The target is bacterial 2-deoxy-D-gluconate 3-dehydrogenase.

Target sequence: MDYKNMMDFRGKSVLITGGTGGIGGELARAFASCGAKVAITGRNMEAAKAVLADCRALNAEACFVSCDLLKTESIPTMVAECIDRLGRIDILCNHAGFNNRKPALEYTESEWDRLLDVDLKAVFFTAAAVARRMVDNGVRGKIINTSSVSSARGHKNLAAYAAAKGGIRQLTKVLAHEWAEYGINVNAVAPGYVVTPQTERYLSDQATRDKLLAHIPLARFGRPCDVAATALFLASEGASYITGQTVFVEGGRLID

Starting nanobody, numbered sequentially along its chain: QVQLVESGGALVQPGGSLRLSCAASGFTLSNSFLRWYRQAPGKEREWVAGMNGETGVSSYEDSVKGRFTISRDDARNTVYLQMNSLKPEDTAVYYCNVYRGIDYWGQGTQVTVSS

Modelled complex:
């Protein structure tokens, strides 16, 4: 094993769903800084421009492919376009998702369906579309799904979100088992409270900060780079014997 | 404490030039991604230009390419946006942004291009 060069992703191509900002944007920058070609997907090219520019300024090829993950039938087309642009897909970061915090008794069926369709259903169908292309092209790839601490701890007002993120944990095990024969590793990263543009307002409230930080042994919120570093390792050849696992990146929040 | 302060916004005639400044404190520019955004009234904020603070490699939104130049002065810890051949559609509040694992934003400076 060449331990000093395990994070060399030259010659690798990475697809990142939801890579337009926050943790997804840092995933894109992290792989680009390690020599990978990067494709990010989303609905809005404008949101992607800064991340693409950062990746290119790291001397990486980077592109944007439009996809509405609510339209399951468009997922194989998006994957095909990413392959046309990058040549292949070696690594999938299945990161796209959103949250809708609401008391369980106030949830509508349409709100439930929308969250599950993006945060769970699209994760499965994107993984399947990418894995099919990996198998067909003899690529012994890596798939990293984004779960959450909510997959392991029942927080109030997160019924649909926790169901989706818990589903990702079990899905990761099943897909790892089925795709082991193809040499495809399937793992997940499960962030805790991470400061991003999407969470900044929630985490900036002093009472909320104090309550949340009281339960985090490392006494700070996570940064996008804390999550991206774990994803890089899981995508590396050093992690080739790790499959079906969910790695929690949460500052010790879950240990008690 | 990280702080970004923009200055240099003004009223200019079409075809004119301006240089915007963004003075940074609380960190060095060399380990950051340096960016300019702008927001016209009633529109979403849009990315305009970016630079890798370590290498100086820069890029631009298509509508400003060839007219705008992002640069930095490490001694003054300041990011610049040189804007030439200004057009009425460049009218916006211009925001300095520095990314270093999280985003830091300035308060913005108004640029108005009008005859």
């Amino acid at each position: 094993m060449d331990y000093k060069n395990m994070m060399d992703f030259r010659g690798k191509s990475v697809l990142i769903t939801g890579g337009t900002g926050g943790i997804g944007g840092e995933l894109a920058r992290a792989f680009a800084s390690c020599g990978a070609k990067v494709a990010i997907t989303g609905r809005n090219m404008e949101a992607a421009k800064a991340v693409l520019a950062d990746c290119r300024a790291l001397n990486a090829e980077a592109c944007f492919v439009s996809c509405d993950l609510l339209k399951t039938e468009s997922i194989p087309t998006m994957v095909a376009e990413c392959i046309d642009r990058l040549g292949r897909i070696d690594i999938l970061c299945n990161h796209a998702g959103f949250n809708n915090r609401k008391p369980a008794l106030e949830y509508t069926e349409s709100e439930w369906d929308r969250l599950l369709d993006v945060d769970l259903k699209a994760v499965f169908f994107t993984a399947a579309a990418v894995a099919r292309r990996m198998v067909d092209n003899g690529v012994r790839g890596k798939i990293i799904n984004t779960s959450s601490v909510s997959s392991a701890r029942g927080h109030k007002n997160l019924a649909a979100y926790a169901a989706a993120k818990g589903g990702i944990r079990q899905l990761t095990k099943v897909l790892a088992h089925e795709w082991a024969e193809y040499g495809i590793n399937v793992n997940a990263v499960a962030p805790g409270y991470v400061v991003t543009p999407q969470t900044e307002r929630y985490l900036s409230d002093q009472a909320t900060r104090d309550k949340l930080l009281a339960h985090i042994p490392l006494a700070r919120f996570g940064r996008p780079c804390d999550v991206a570093a774990t994803a890089l390792f899981l995508a590396s050849e050093g992690a080739s014997y790790i499959t079906g696992q969910t790695v929690f990146v949460e500052g010790g929040r879950l240990i008690d | 404490q990280v702080q970004l302060v923009e200055s240099g916004g003004a009223l200019v005639q079409p075809g004119g030039s301006l240089r915007l400044s963004c003075a940074a404190s609380g960190f060095t520019l060399s380990n950051s991604f340096l960016r300019w955004y702008r927001q016209a009234p009633g529109k979403e904020r849009e990315w305009v230009a970016g630079m890798n603070g370590e290498t100086g490699v820069s890029s631009y939104e298509d509508s400003v390419k060839g007219r705008f130049t992002i640069s930095r002065d490490d001694a003054r810890n300041t990011v610049y946006l040189q804007m030439n051949s200004l057009k009425p559609e460049d009218t916006a509040v211009y925001y300095c942004n520095v990314y270093r694992g999280i985003d830091y934003w300035g308060q913005g400076t108004q640029v108005t291009v009008s005859s």

Nothing here was measured: every structure and every effect on binding is a computed prediction.

## Mutant 1: Y99F

Problem: Does Y99F cost any predicted binding to the target?

Solution: Yes, binding is predicted to weaken. The binder's Tyr99, in CDR3, lies against the target's helical residues Glu26 and Arg29 and hydrogen bonds to both. Phenylalanine keeps the ring but lacks the hydroxyl, and only the contact with Arg29 survives. These charged side chains probably need a polar partner. Tyr99 stays.

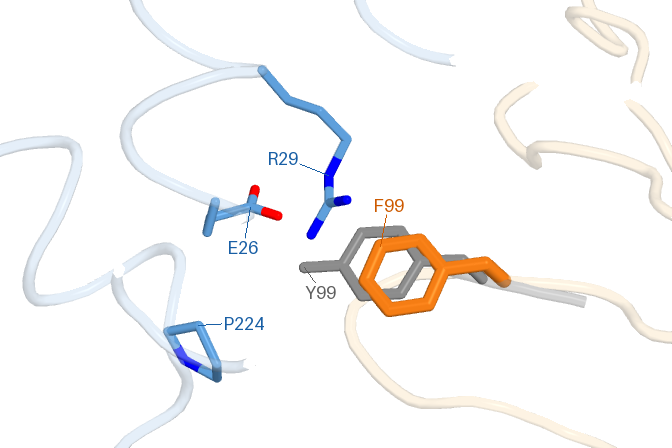
Y99F near the target's Glu26, Arg29 and Pro224, with the old side chain gray, the new one orange and target residues blue. Only one of the repeated predictions is pictured each time, with dashes for its possible hydrogen bonds; some don't hold up in repeat predictions, and the text doesn't count them.

## Mutant 2: G101P

Problem: Is the G101P mutant expected to bind better or worse than the running best?

Solution: Worse; predicted binding drops. Gly101 in CDR3 only grazes the target's Pro224, whereas proline rests against the target's Arg223 and Cys225. The added contact does not explain the loss; the loop may need glycine's small size or flexibility. Gly101 stays.

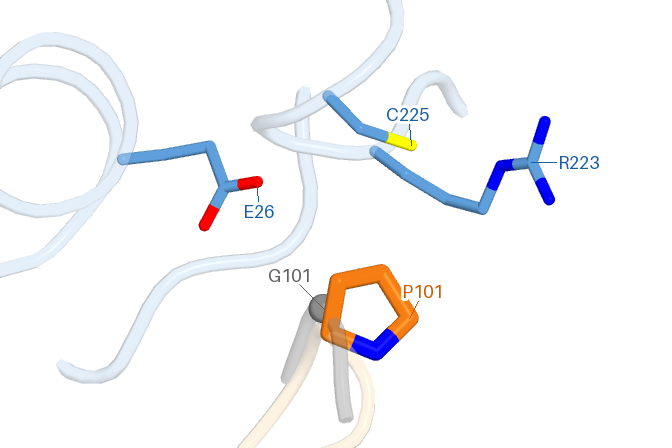
G101P with the target's Glu26, Arg223 and Cys225.

## Mutant 3: F33Y+Y99Q

Problem: What does F33Y+Y99Q do to predicted affinity?

Solution: It lowers it sharply. In the running best, Phe33 of CDR1 sits against the target's Arg29, Asp54 and Leu58. The mutant adds a hydroxyl there and trades the Tyr99 ring for a flexible amide. It yields no reliable binding arrangement, so its contacts are unknown and neither replacement can be singled out. Neither is kept.

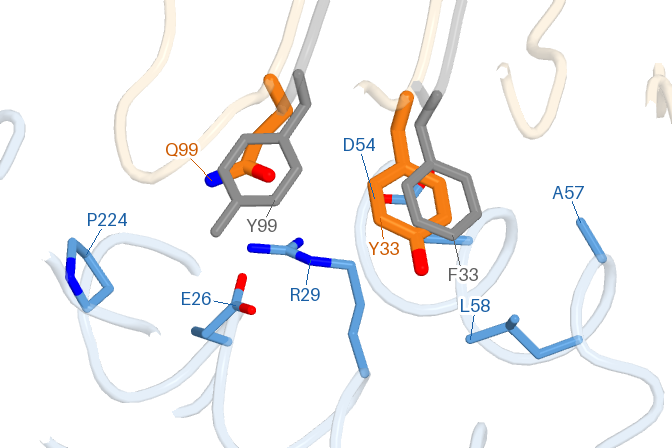
F33Y+Y99Q with the target's Glu26, Arg29, Asp54, Ala57, Leu58 and Pro224.

## Mutant 4: F33Y+R35H

Problem: Is predicted binding up, down or flat after F33Y+R35H?

Solution: Up. Tyr33 touches the same three target residues as Phe33. The binder's Arg35, also in CDR1, forms a salt bridge with the target's Asp54 but brings positive charge close to the target's Arg29. Histidine, shorter and mostly neutral, hydrogen bonds to Asp54 and still touches the target's Ala50, without that repulsion.

Elsewhere, the binder's Asn52 loses some packing against the target's Ala57. Charge relief is a plausible reason for the gain, though this mutant alone cannot separate the replacements. Both enter the running best.

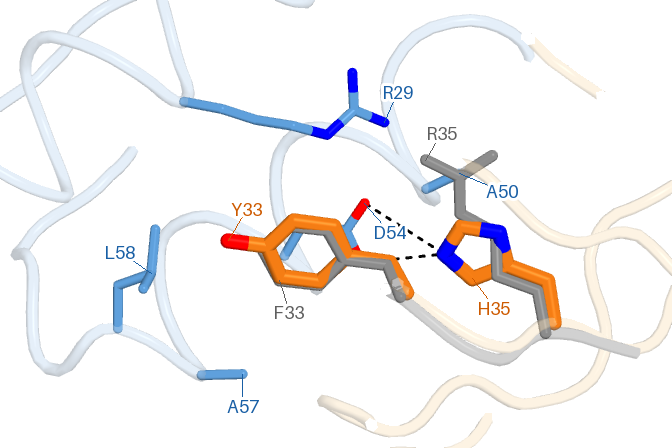
F33Y+R35H with the target's Arg29, Ala50, Asp54, Ala57 and Leu58.

## Mutant 5: Y33F

Problem: What consequence does Y33F have for modelled binding?

Solution: Modelled binding becomes stronger. Both rings contact the target's Arg29, Asp54 and Leu58, so the contacts do not explain the difference. Perhaps the hydroxyl gives up water without finding a hydrogen bond in return.

This mutant becomes the running best. It differs from the start only by R35H, so the predicted gain over the start belongs to His35.

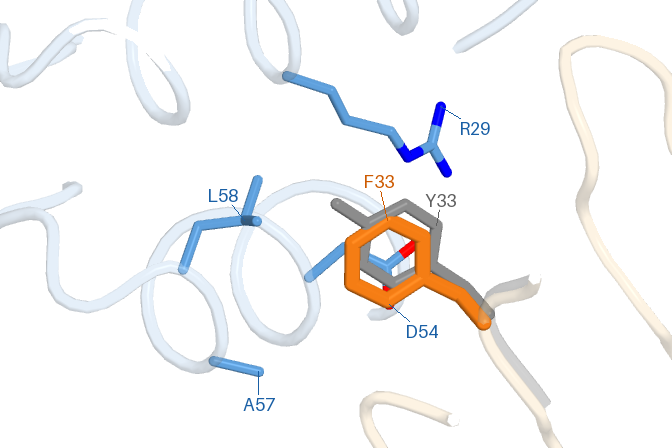
Y33F with the target's Arg29, Asp54, Ala57 and Leu58.

## Mutant 6: F33Y+Y99L

Problem: Is F33Y+Y99L predicted to bind more tightly than the running best?

Solution: No; predicted binding is much weaker. Tyr33 keeps the usual neighbours but is already the less favored ring. Leu99 touches the target's Arg29 yet cannot hydrogen bond to it or to Glu26. The binder's Asn52 also loses its hydrogen bond to the backbone of the target's Ala57, while Ile102 in CDR3 gains contact with the target's Arg223. Both replacements probably contribute, and both are dropped.

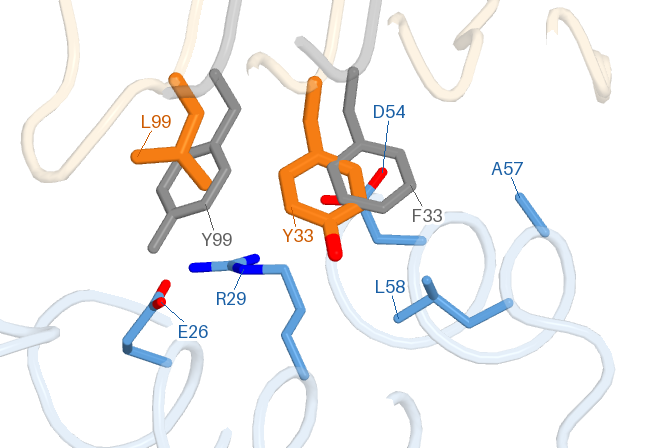
F33Y+Y99L with the target's Glu26, Arg29, Asp54, Ala57 and Leu58.

## Mutant 7: H35R+V57A

Problem: Does H35R+V57A cost anything in predicted binding?

Solution: Yes, a great deal of predicted binding is lost. Arg35 regains its salt bridge with the target's Asp54 and its contact with Ala50, but again crowds the positive Arg29. In CDR2, shrinking the binder's Val57 to alanine preserves contact with the target's Ala57. Undoing R35H could account for the drop, leaving the effect of V57A unknown. His35 and Val57 stay.

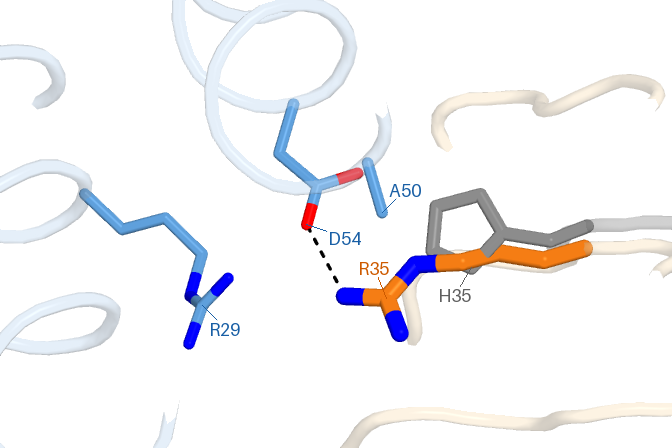
H35R with the target's Arg29, Ala50 and Asp54.

## Mutant 8: H35N+Y99W

Problem: Would H35N+Y99W be expected to bind better or worse than the running best?

Solution: Far worse, by prediction. The mutant has no dependable placement on the target, so any explanation is tentative. Asparagine may not reach the target's Asp54 as His35 does, and bulky tryptophan lacks the hydroxyl that Tyr99 offers the target's Glu26 and Arg29. Either could be responsible, and the running best stands.

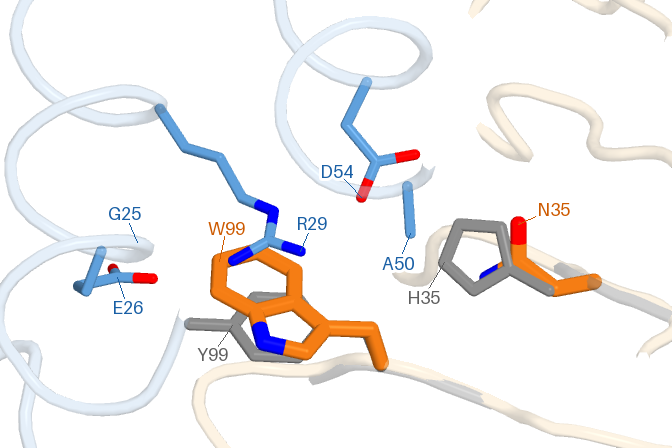
H35N+Y99W laid onto the earlier design's pose, with the target's Gly25, Glu26, Arg29, Ala50 and Asp54.

## Mutant 9: H35F+S59T

Problem: What does H35F+S59T do to computed affinity?

Solution: It lowers it greatly. Phenylalanine cannot supply the hydrogen bond from His35 to the target's Asp54. Ser59 in CDR2 only brushes the target's Ala53, and threonine adds a methyl group there. Losing the polar ring seems the likelier cause, but the modelled complex is too uncertain to show new contacts, and the replacements come together. Both are discarded.

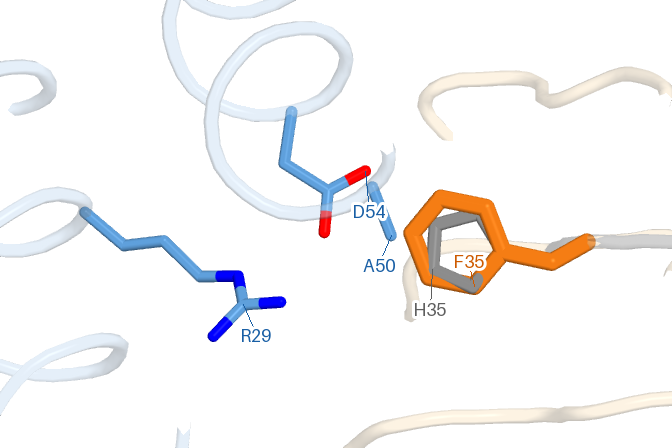
H35F, from the mutant laid onto the earlier design's pose, with the target's Arg29, Ala50 and Asp54.

## Mutant 10: H35R+G101F

Problem: After H35R+G101F, is expected binding up, down or flat?

Solution: Down, by a wide margin. Arg35 again pairs with the target's Asp54 at the price of approaching Arg29. Gly101 skims the target's Glu26 and Pro224, whereas Phe101 leans on Arg223 and Cys225, as proline did. That extra contact does not make up for the arginine, though its own effect is unresolved. Neither replacement is carried forward.

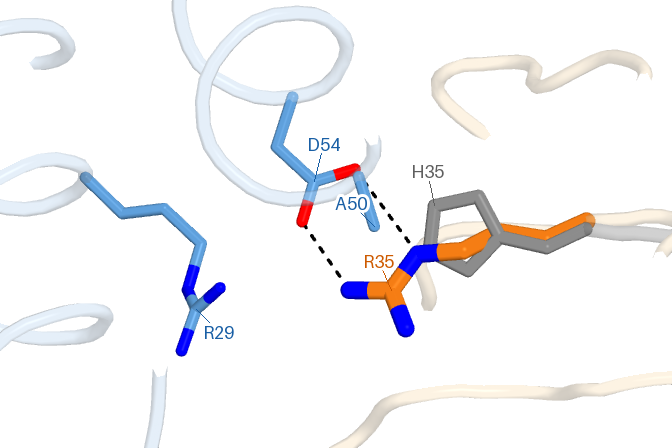
H35R with the target's Arg29, Ala50 and Asp54.

## Mutant 11: F33L+Y99R

Problem: What consequence does F33L+Y99R have for predicted binding?

Solution: Predicted binding becomes weaker. Leu33 keeps all three neighbours of Phe33. Arg99 gives up tyrosine's hydrogen bonds to the target's Glu26 and Arg29 and forms a salt bridge with Asp54, placing its positive charge against Arg29.

Other contacts shift too. The binder's Gly101 gains a backbone hydrogen bond with the target's Cys225, and its Asn52 and Ile102 pack against the target's Ala57 and Arg223, respectively. Framework Trp47, however, loses a backbone hydrogen bond with the target's Glu46. The losses apparently outweigh the gains, and the running best stands.

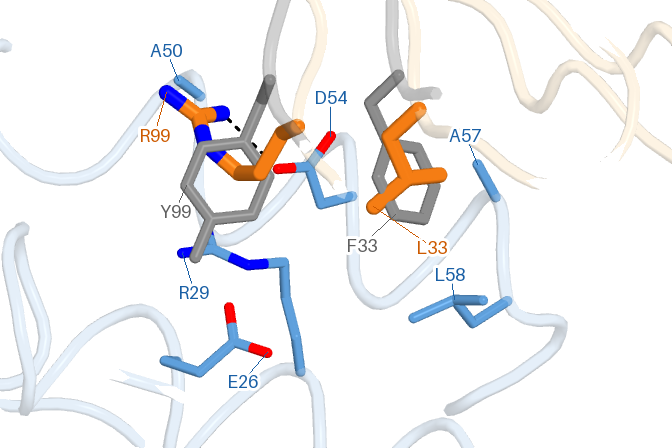
F33L+Y99R with the target's Glu26, Arg29, Ala50, Asp54, Ala57 and Leu58.

## Mutant 12: F33L

Problem: Is the F33L mutant modelled to bind more tightly than the running best?

Solution: No; modelled binding is far weaker. Leu33 now touches only the target's Asp54, losing Arg29 and Leu58. New packing of the binder's His35 on Asp54 and Asn52 on the target's Ala57 does not compensate. A broad, flat ring probably spans this patch more dependably than leucine, which reaches all three residues when paired with Arg99 and fares less poorly there. Phe33 stays.

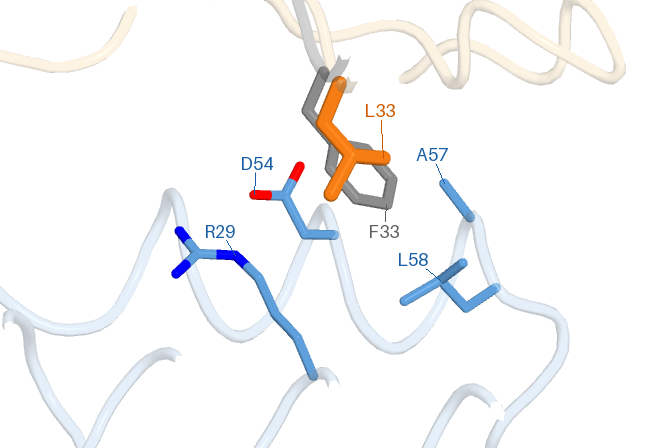
F33L with the target's Arg29, Asp54, Ala57 and Leu58.

## Mutant 13: N52L

Problem: Does N52L cost any expected binding?

Solution: Yes, the predicted loss is large. Asn52 in CDR2 hydrogen bonds to the backbone of the target's Ala57. Leucine is similar in size but nonpolar, and simply rests against Ala57 and Leu58. The binder's Tyr99 also loses its hydrogen bond to the target's Arg29. The amide probably helps position the binder in a way that hydrophobic contact cannot. Asn52 stays.

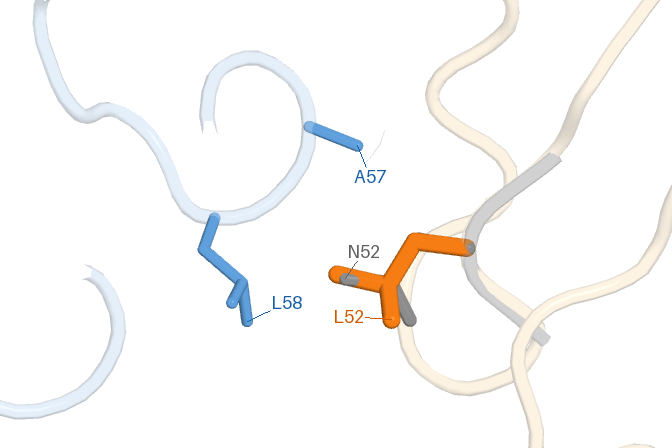
N52L with the target's Ala57 and Leu58.

## Mutant 14: Y99R+I102L

Problem: Should we expect Y99R+I102L to bind better or worse than the running best?

Solution: Much worse; predicted binding falls steeply. Arg99 again trades tyrosine's hydrogen bonds for a salt bridge with the target's Asp54 and a like charge beside Arg29. Ile102 lightly touches the target's Val195, Arg223 and Pro224, while Leu102 settles against Val195 in a target loop. The trade at position 99 is a plausible cause, but it is not tested alone. Neither replacement is kept.

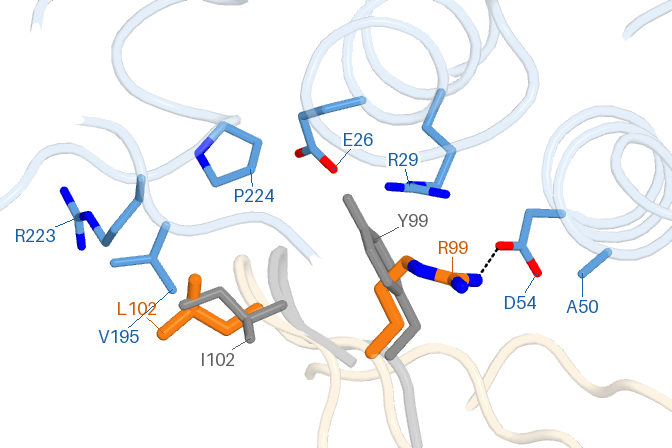
Y99R+I102L with the target's Glu26, Arg29, Ala50, Asp54, Val195, Arg223 and Pro224.

## What the target wants

The best design overall is mutant 5, the starting nanobody with R35H alone. It has a confidently modelled interface and is predicted to bind far better than the start.

Final sequence: QVQLVESGGALVQPGGSLRLSCAASGFTLSNSFLHWYRQAPGKEREWVAGMNGETGVSSYEDSVKGRFTISRDDARNTVYLQMNSLKPEDTAVYYCNVYRGIDYWGQGTQVTVSS

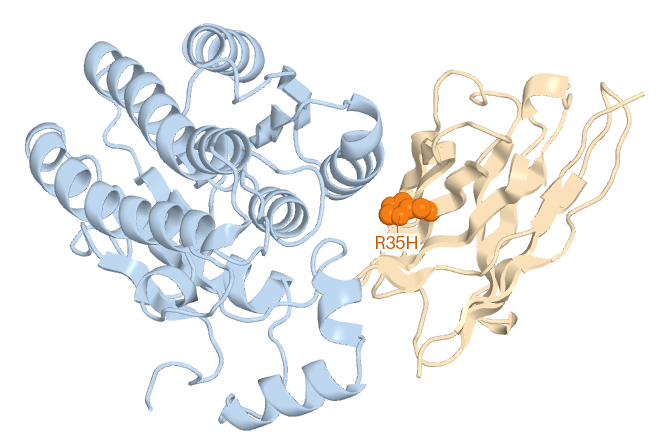
The whole final complex, with the target pale blue, the binder pale orange and the side chain that differs from the start shown as orange spheres.

The predictions favor a binder that hydrogen bonds to this charged, helical surface without bringing positive charge near the target's Arg29. On the binder, that means histidine at 35 for the target's Asp54, tyrosine at 99 for Glu26 and Arg29, and asparagine at 52 for the backbone of Ala57. Position 33 does best with phenylalanine, lying across the target's Arg29, Asp54 and Leu58.

The binder's Trp47 covers the target's Lys49, Ala50 and Ala53, its Glu61 forms a salt bridge with Lys49, and its Val57 touches Ala57. None is tested on its own. Nor are the like charges that remain between the binder's Glu46 and Glu61 and the target's Glu46.

The predictions argue against arginine at 35, and less cleanly at 99, despite the salt bridge each offers. They also disfavor tyrosine or leucine at 33, proline at 101, and nonpolar replacements that give up the hydrogen bonds at 52 or 99.